Mutational analysis of a minibinder designed against the flagellar secretion chaperone FliS

Target, bacterial FliS: MNPRLSDTQSRAQRAYQESRIRGADPQELLAILYEGLLQSVRDGQHALREQRWEDAQLALSKARRIVTYLSNSLREEGGEITKQLRPLYAFCFENIGRASLEQAPGLLDGVIKVVGELSGAWAAIARDGQPSPAHAPDTHSP

Starting design, a 77-residue minibinder: MSRQERIERIFLAYLKILRVFLKYSSKNFDEKDLAEIKKRYIRFVKENLPVSEELLEIMESAIDDVLEKFLREQRRR

Backbone model:
Amino acid sequence: MNPRLSDTQSRAQRAYQESRIRGADPQELLAILYEGLLQSVRDGQHALREQRWEDAQLALSKARRIVTYLSNSLREEGGEITKQLRPLYAFCFENIGRASLEQAPGLLDGVIKVVGELSGAWAAIARDGQPSPAHAPDTHSP
Amino acid sequence: MSRQERIERIFLAYLKILRVFLKYSSKNFDEKDLAEIKKRYIRFVKENLPVSEELLEIMESAIDDVLEKFLREQRRR
């Protein structure tokens, strides 16, 4: 098996994903991250329930990376919303990690509810053209 | 849809975030904590939404309802 072929495919996929993300305005980027997070958590939960341990670990690792990104993008200028989001992201990170380590899909129920509710809130705010007050703009602007 | 209706939808979305935070923060809040959260939430609304005094009073009442409901639920265990 030639690992160089796998590396080429991975590089192309990263370039594609970076192109999509780089072109998104802040509210589109946030929606993309929340959709990916929710999907990754659901995939991990389903995999745990089916005892597909490696699939679960891959999905939940991706979910934790997205939560970390969201948490690190928080800015203090977001005020009360930032103060509310920080412990919510901590809750998600903790319970995703525990679900993976303990092979306990039930710990993801609360995570799915939190992410789903927040996703709905951001979608409503974005519908009127407003970015999140709490998350830093992610784009490299020229 | 009117400008006020759009402002109300955005407010309701932020109110949803408050409800989620209260439920999942893993913290017990006494009345003093909730009063402080309310103060900061009202300040946030004033700074980030173009609200009239009349609309702000309605929004403040909605925040009170959320906090009172949460306090009752917290006391049940």

The site was a largely helical face of FliS, formed by the stretches from Glu80 to Phe91 and from Gly110 to Pro133. The binder's first helix lay along it, the second contacted it around target Glu80, and the third made no steady contact. None of these binders was made or assayed, so all structures and binding effects are predictions. Each candidate was built on the best design so far and compared with it.

The first candidate combined Phe21Glu, Tyr41Trp and Phe44Leu, and its predicted binding was greatly reduced. No reliable complex was obtained. Binder Phe21 had rested on target Gln84 and Pro87, Tyr41 on target Glu80 and Gln84, and Phe44 on target Ile81 and Pro133. A carboxylate is probably a poor partner for a proline ring, although any of the mutations could have contributed. The starting design was retained.

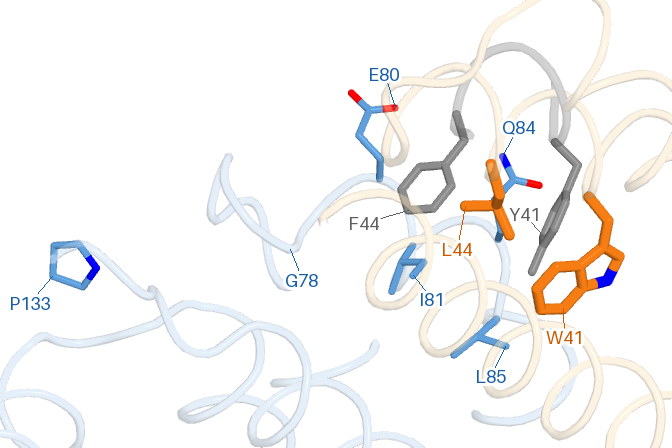
Phe44Leu and Tyr41Trp near target Glu80, Ile81, Gln84 and Pro133, with old side chains gray, new ones orange and target residues blue. In every panel, a dashed line is a polar contact in that particular model; a bond that most other predictions lack is treated as absent in the text.

Tyr14Ile with Tyr41His underperformed in silico by a wide margin and was discarded. Binder Tyr14 had reached target Ile81, Ile125 and Pro133, whereas isoleucine reached only Ile81. Binder His41 stayed against target Glu80 and hydrogen-bonded to target Gln84, which suggested that the shorter reach at position 14 was the greater cost.

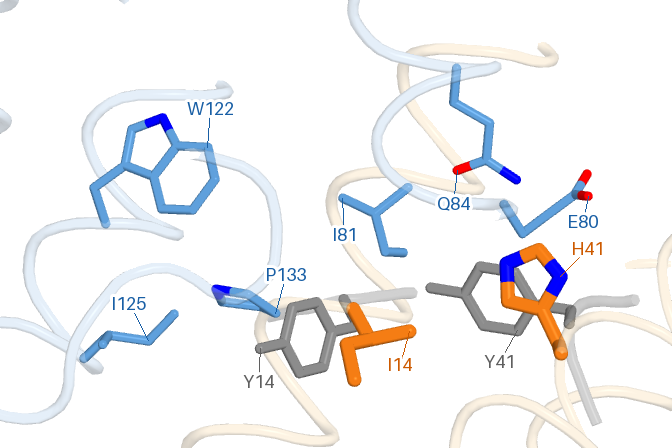
Tyr41His and Tyr14Ile near target Glu80, Ile81, Gln84, Ile125 and Pro133.

With Val20Leu and Lys69Glu, predicted affinity was higher, and this became the best design so far. Binder Leu20 kept valine's contacts with target Leu88, Val114 and Glu117 and extended to Leu118. Since binder position 69 lay away from the interface, better filling of this mostly hydrophobic pocket was the likelier explanation.

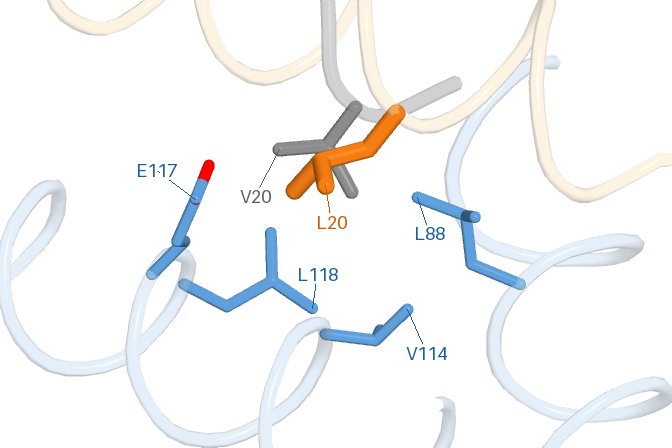
Val20Leu among target Leu88, Val114, Glu117 and Leu118.

Arg6Leu, Arg9Tyr and Leu20Tyr together gave far lower predicted affinity and were rejected. The binder could not be placed with confidence. Both of its arginines had formed salt bridges with target Asp128, which uncharged replacements cannot do, and tyrosine may have been too large for the pocket around binder position 20.

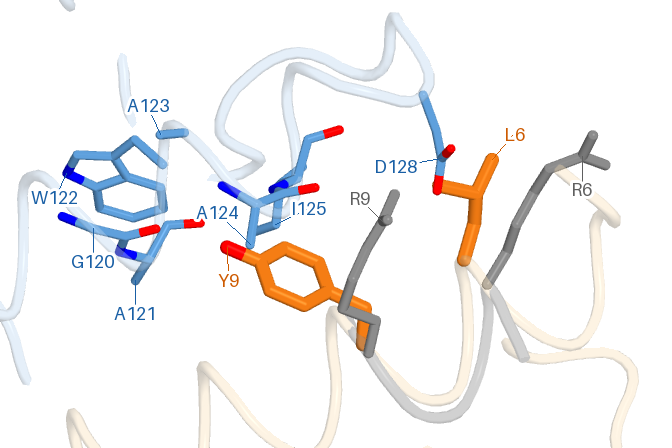
Arg9Tyr and Arg6Leu, overlaid on the earlier design's pose, near target Ala124, Ile125 and Asp128.

Arg9Tyr paired with Phe44Tyr reduced predicted binding, and neither was kept. Binder Arg9 had hydrogen-bonded to the backbone of target Ala124 and paired with target Asp128, but tyrosine made no lasting contact. Binder Tyr44 remained on target Glu80 and Ile81 and added Gly79, so the loss of the arginine seemed the more probable cause.

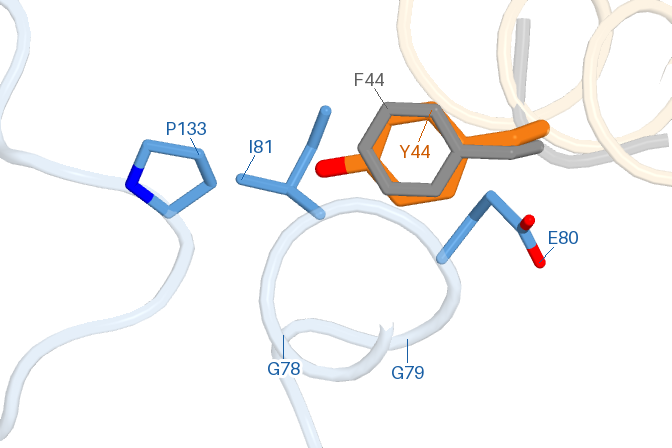
Phe44Tyr beside target Gly79, Glu80 and Ile81.

A candidate carrying Lys16Val, Phe21Tyr and Glu57Lys outperformed the best design so far in silico and replaced it. Binder Val16 still touched target Glu117, Tyr21 still lay on target Gln84 and Pro87, and Lys57 was off the interface. Binder Ser25 gained contact with target Pro87. A hydroxyl at position 21 may suit a partly polar surface, but the contacts changed too little to explain the gain.

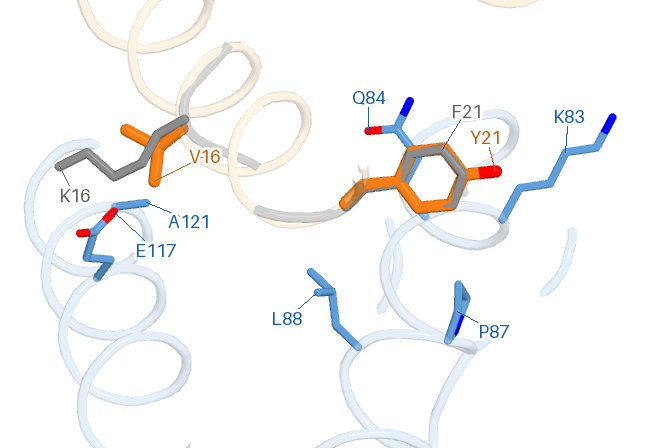
Phe21Tyr and Lys16Val near target Gln84, Pro87 and Glu117.

For Leu18Glu with Tyr24Leu, predicted binding was sharply reduced, and the pair was dropped. No dependable binding mode emerged. Binder Leu18 had only grazed target Gln84, whereas Tyr24 had covered target Phe91, Gly110, Lys113 and Val114. Leucine probably could not replace that broad ring, and a charge at position 18 may also have disturbed the binder's own packing.

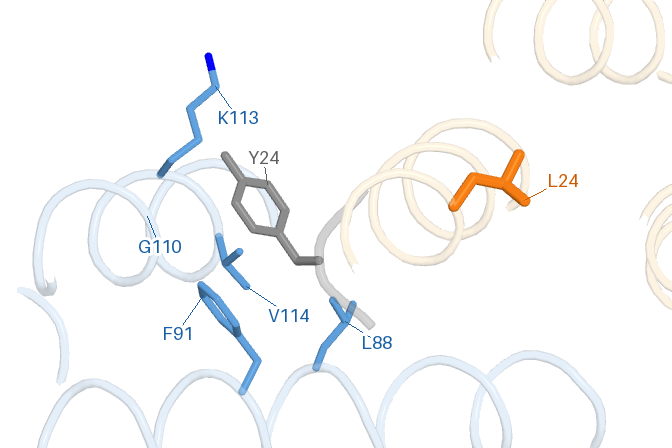
Tyr24Leu, overlaid on the earlier design's pose, near target Phe91, Gly110, Lys113 and Val114.

Leu18Phe and Ser25Ile lowered predicted affinity and were not carried forward. Binder Phe18 remained marginal to target Gln84, while Ile25 contacted target Leu88 as well as Pro87. Elsewhere, binder Tyr41 left target Glu80 and Gln84, and the salt bridge to target Asp128 passed from binder Arg6 to Arg9. The added bulk may have shifted the binder on the site.

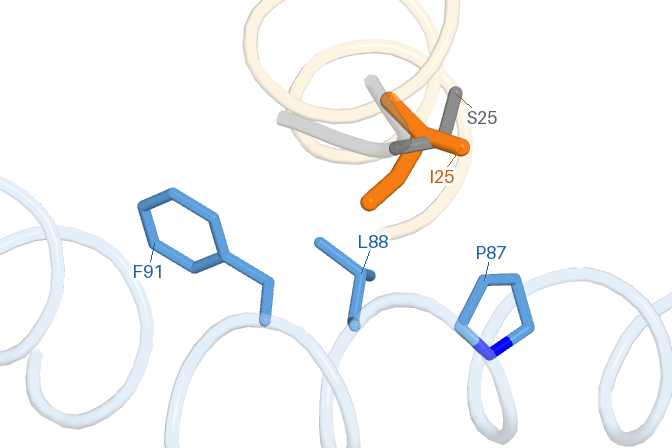
Ser25Ile near target Pro87, Leu88 and Phe91.

Tyr41Ser with Arg76Glu improved predicted binding and became the best design so far. Binder Ser41 gave up tyrosine's contacts with target Glu80 and Gln84, and Glu76 made none. Binder Tyr14, however, left target Pro133, packed against target Glu80 and hydrogen-bonded to target Gln84. Removing one ring appeared to make room for the other, although an effect of the distant charge reversal could not be excluded.

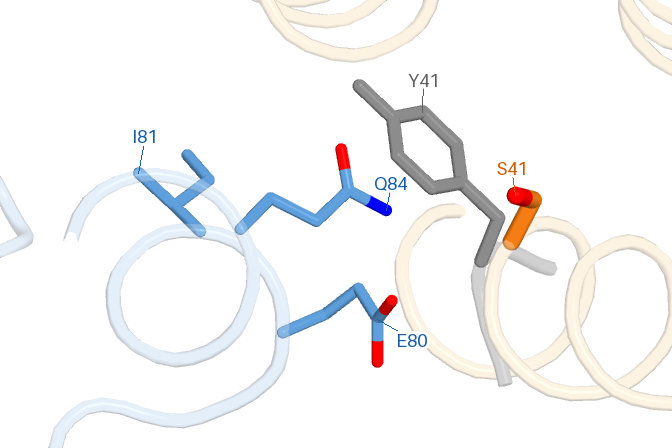
Tyr41Ser near target Glu80, Ile81 and Gln84.

Ser2Thr, Ile10Phe and Lys23Arg left predicted binding essentially unchanged and were not adopted. Binder position 10 exchanged contact with target Ile125 for Ile81 and Pro133, apparently an even trade between nonpolar partners. Binder positions 2 and 23 had no steady partner before or after.

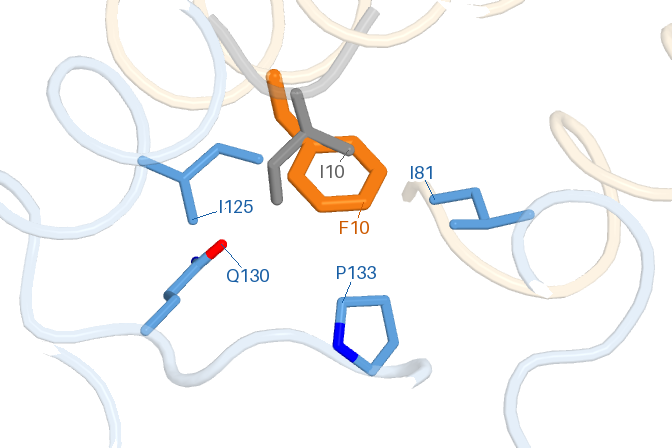
Ile10Phe among target Ile81, Ile125 and Pro133.

The candidate with Tyr14Ser and Ser25Trp underperformed in silico and was set aside. Binder Ser14 retained target Ile81 but lost Glu80 and Gln84, including the hydrogen bond. Binder Trp25 packed more fully on target Pro87 than serine had, which presumably did not make up for the missing tyrosine.

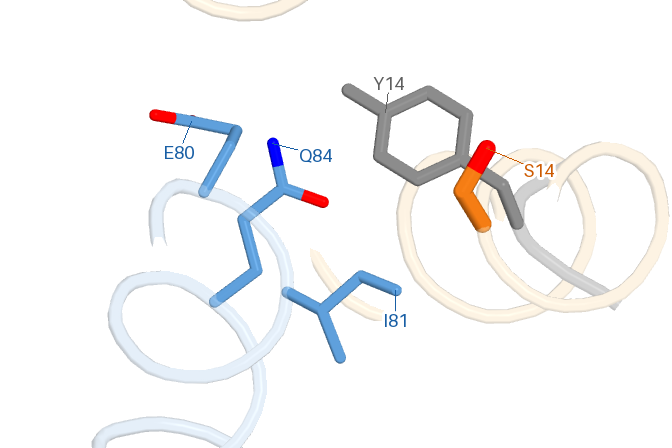
Tyr14Ser near target Glu80, Ile81 and Gln84.

With Ile10Phe, Ser26Gly and Asp65Glu, predicted affinity was about the same, and the best design so far stood. Here binder Phe10 kept target Ile125 and added Pro133. Binder Gly26 lost serine's faint contact with target Phe91, and Glu65 lay outside the interface.

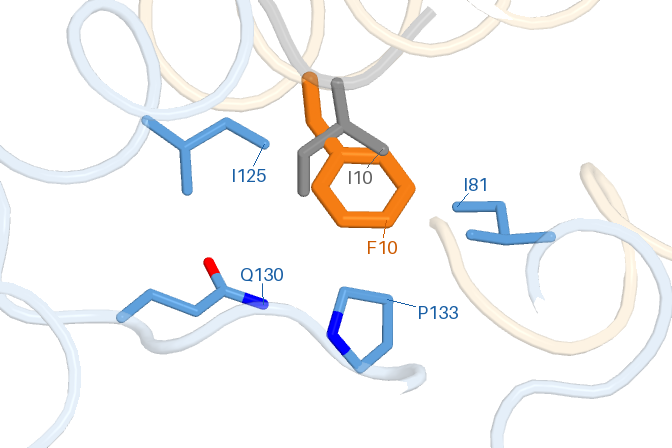
Ile10Phe near target Ile125, Gln130 and Pro133.

Ile10Phe with Ser61Lys made no appreciable difference to predicted binding and was not kept. The binder's new ring moved from target Ile125 to Ile81 and Pro133, while binder Lys61, in the third helix, did not engage the target.

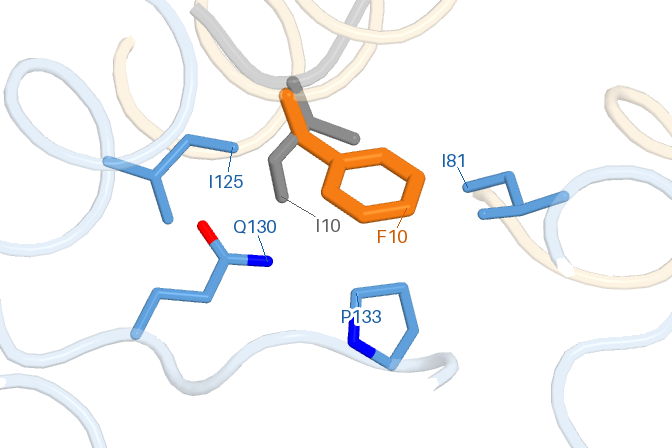
Ile10Phe beside target Ile81, Ile125 and Pro133.

Combining Ile10Phe with Phe70Tyr also left predicted binding unchanged, and nothing was carried forward. Binder Phe10 lay on target Ile125 and Pro133, and Tyr70 had no steady target partner. Binder Arg9 lost its hydrogen bond to the backbone of target Ala124, while Arg40 gained contact with target Lys83.

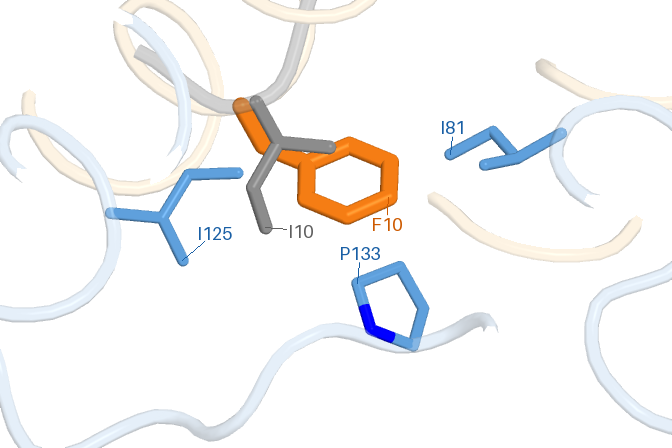
Ile10Phe with target Ile81, Ile125 and Pro133.

Ile10Phe and Lys23Arg, this time without Ser2Thr, performed comparably in silico and were not adopted. Binder Phe10 again touched target Ile125 and Pro133, and Arg23 made no stable contact. The ring's varying partners across these candidates suggested a roomy edge of the site, where extra bulk was tolerated but brought no benefit.

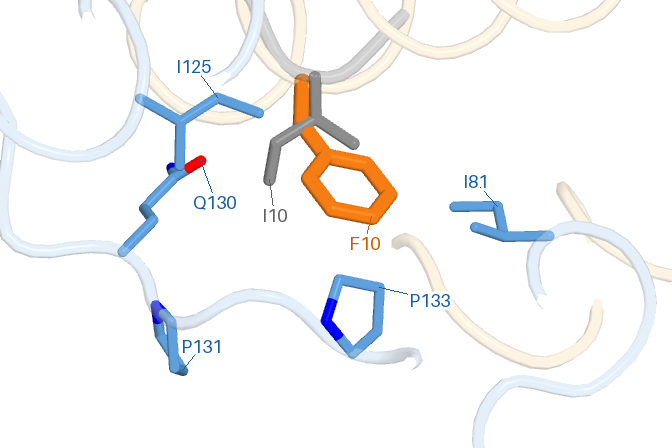
Ile10Phe near target Ile125, Gln130, Pro131 and Pro133.

Tyr14Asn, Leu20Phe and Phe44Thr gave much lower predicted affinity and were rejected. No credible complex was found. The mutations removed both binder rings that had packed on target Glu80 and Ile81, and put a ring where leucine had fitted among target Leu88, Val114, Glu117 and Leu118. Crowding of that pocket would agree with the Leu20Tyr candidate, but neither aromatic residue was tested alone.

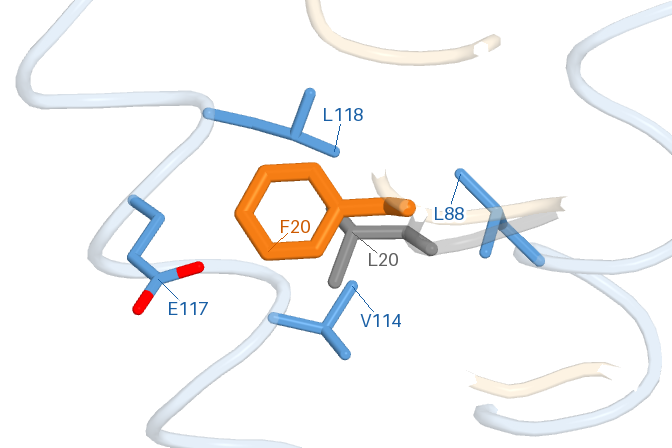
Leu20Phe among target Leu88, Val114, Glu117 and Leu118.

With Arg6His, Tyr24His and Ser26Glu, predicted binding was strongly reduced, and the candidate was discarded. Its position on the target was uncertain. Binder Arg6 had contacted target Gln130, and Ser26 had only brushed target Phe91. At binder position 24, the smaller, more polar histidine probably covered target Phe91 and Val114 less well than tyrosine.

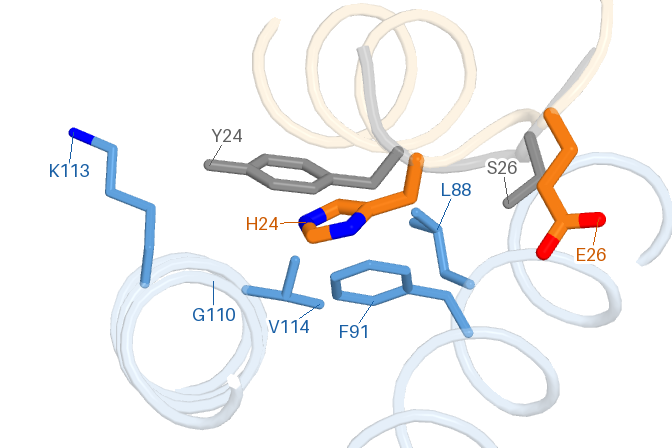
Tyr24His and Ser26Glu, overlaid on the earlier design's pose, near target Phe91, Lys113 and Val114.

Arg6Lys with the reversion Tyr21Phe underperformed in silico and was not retained. Binder Lys6 only skimmed target Asp128 and Gln130, where arginine had packed against Gln130. Binder Phe21 kept tyrosine's partners, target Gln84 and Pro87. The loss of either the guanidinium group or the hydroxyl could have been responsible.

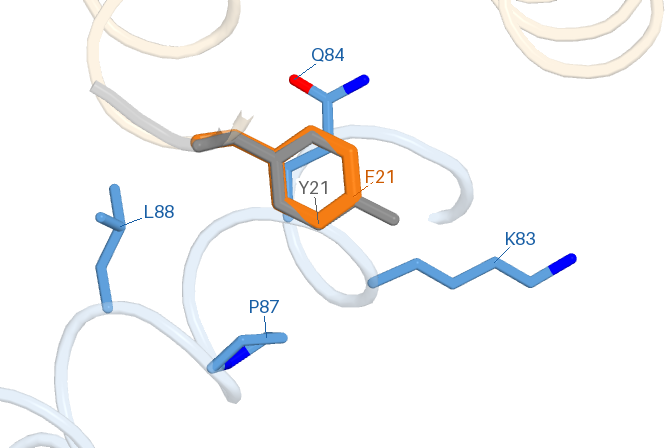
Tyr21Phe near target Lys83, Gln84, Pro87 and Leu88.

Tyr14Arg, Tyr24Ala and Phe44Leu greatly lowered predicted affinity and were rejected. No reliable arrangement was obtained. The binder had lost aromatic packing at both ends of the site, around target Glu80, Ile81 and Gln84 and around target Phe91 and Val114, and the individual effects could not be separated.

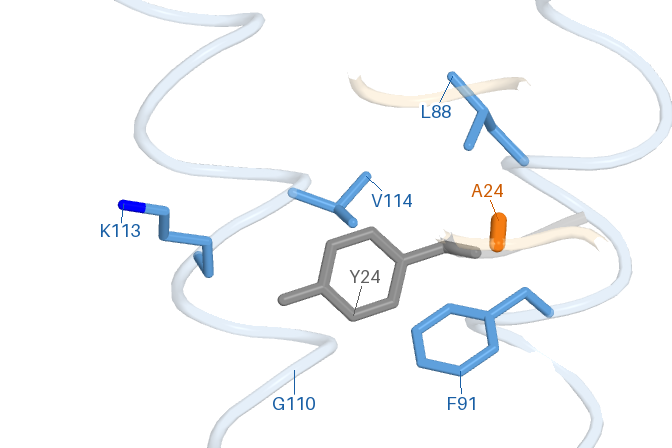
Tyr24Ala, overlaid on the earlier design's pose, near target Phe91, Gly110, Lys113 and Val114.

The best design overall carried Lys16Val, Val20Leu, Phe21Tyr, Tyr41Ser, Glu57Lys, Lys69Glu and Arg76Glu. It far outperformed the starting design in silico, and its interface was predicted with confidence.

Final design: MSRQERIERIFLAYLVILRLYLKYSSKNFDEKDLAEIKKRSIRFVKENLPVSEELLKIMESAIDDVLEEFLREQRER

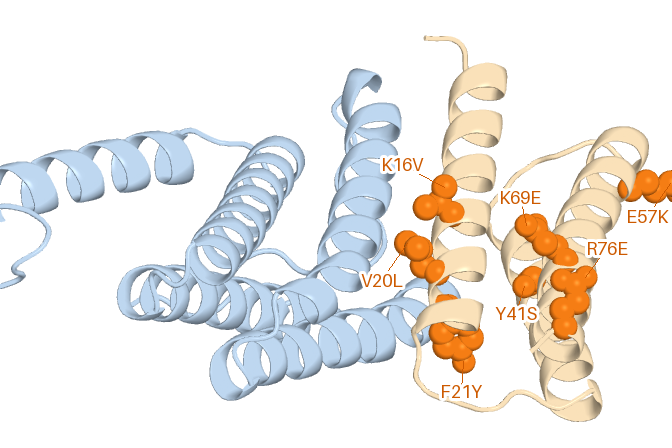
The whole final complex, with the target pale blue, the binder pale orange and side chains that differ from the start as orange spheres.

Taken together, the predictions favored a binder whose first helix carried most of the interface. They favored tyrosine at binder position 14, hydrogen-bonding to target Gln84, and at position 24, covering target Phe91 and Val114; every candidate that replaced either had reduced predicted binding. Between them, the preferred residues were leucine at binder position 20, in the pocket of target Leu88, Val114 and Leu118, and tyrosine at 21, over target Pro87. Binder Ile17, never varied, packed on target Leu85 and Trp122. Arginines were favored at binder positions 6 and 9, near target Ala124 to Gln130. In the binder's second helix, Arg40 paired with target Glu80, Phe44 lay on target Ile81, and a small residue at 41 appeared to leave room for Tyr14.

The predictions argued against aromatic residues at binder position 20, glutamate at 18 or 21, smaller residues at 44 and added bulk at 25, while phenylalanine at 10 offered no gain. Because every candidate carried several mutations, these preferences remain inferences from combinations.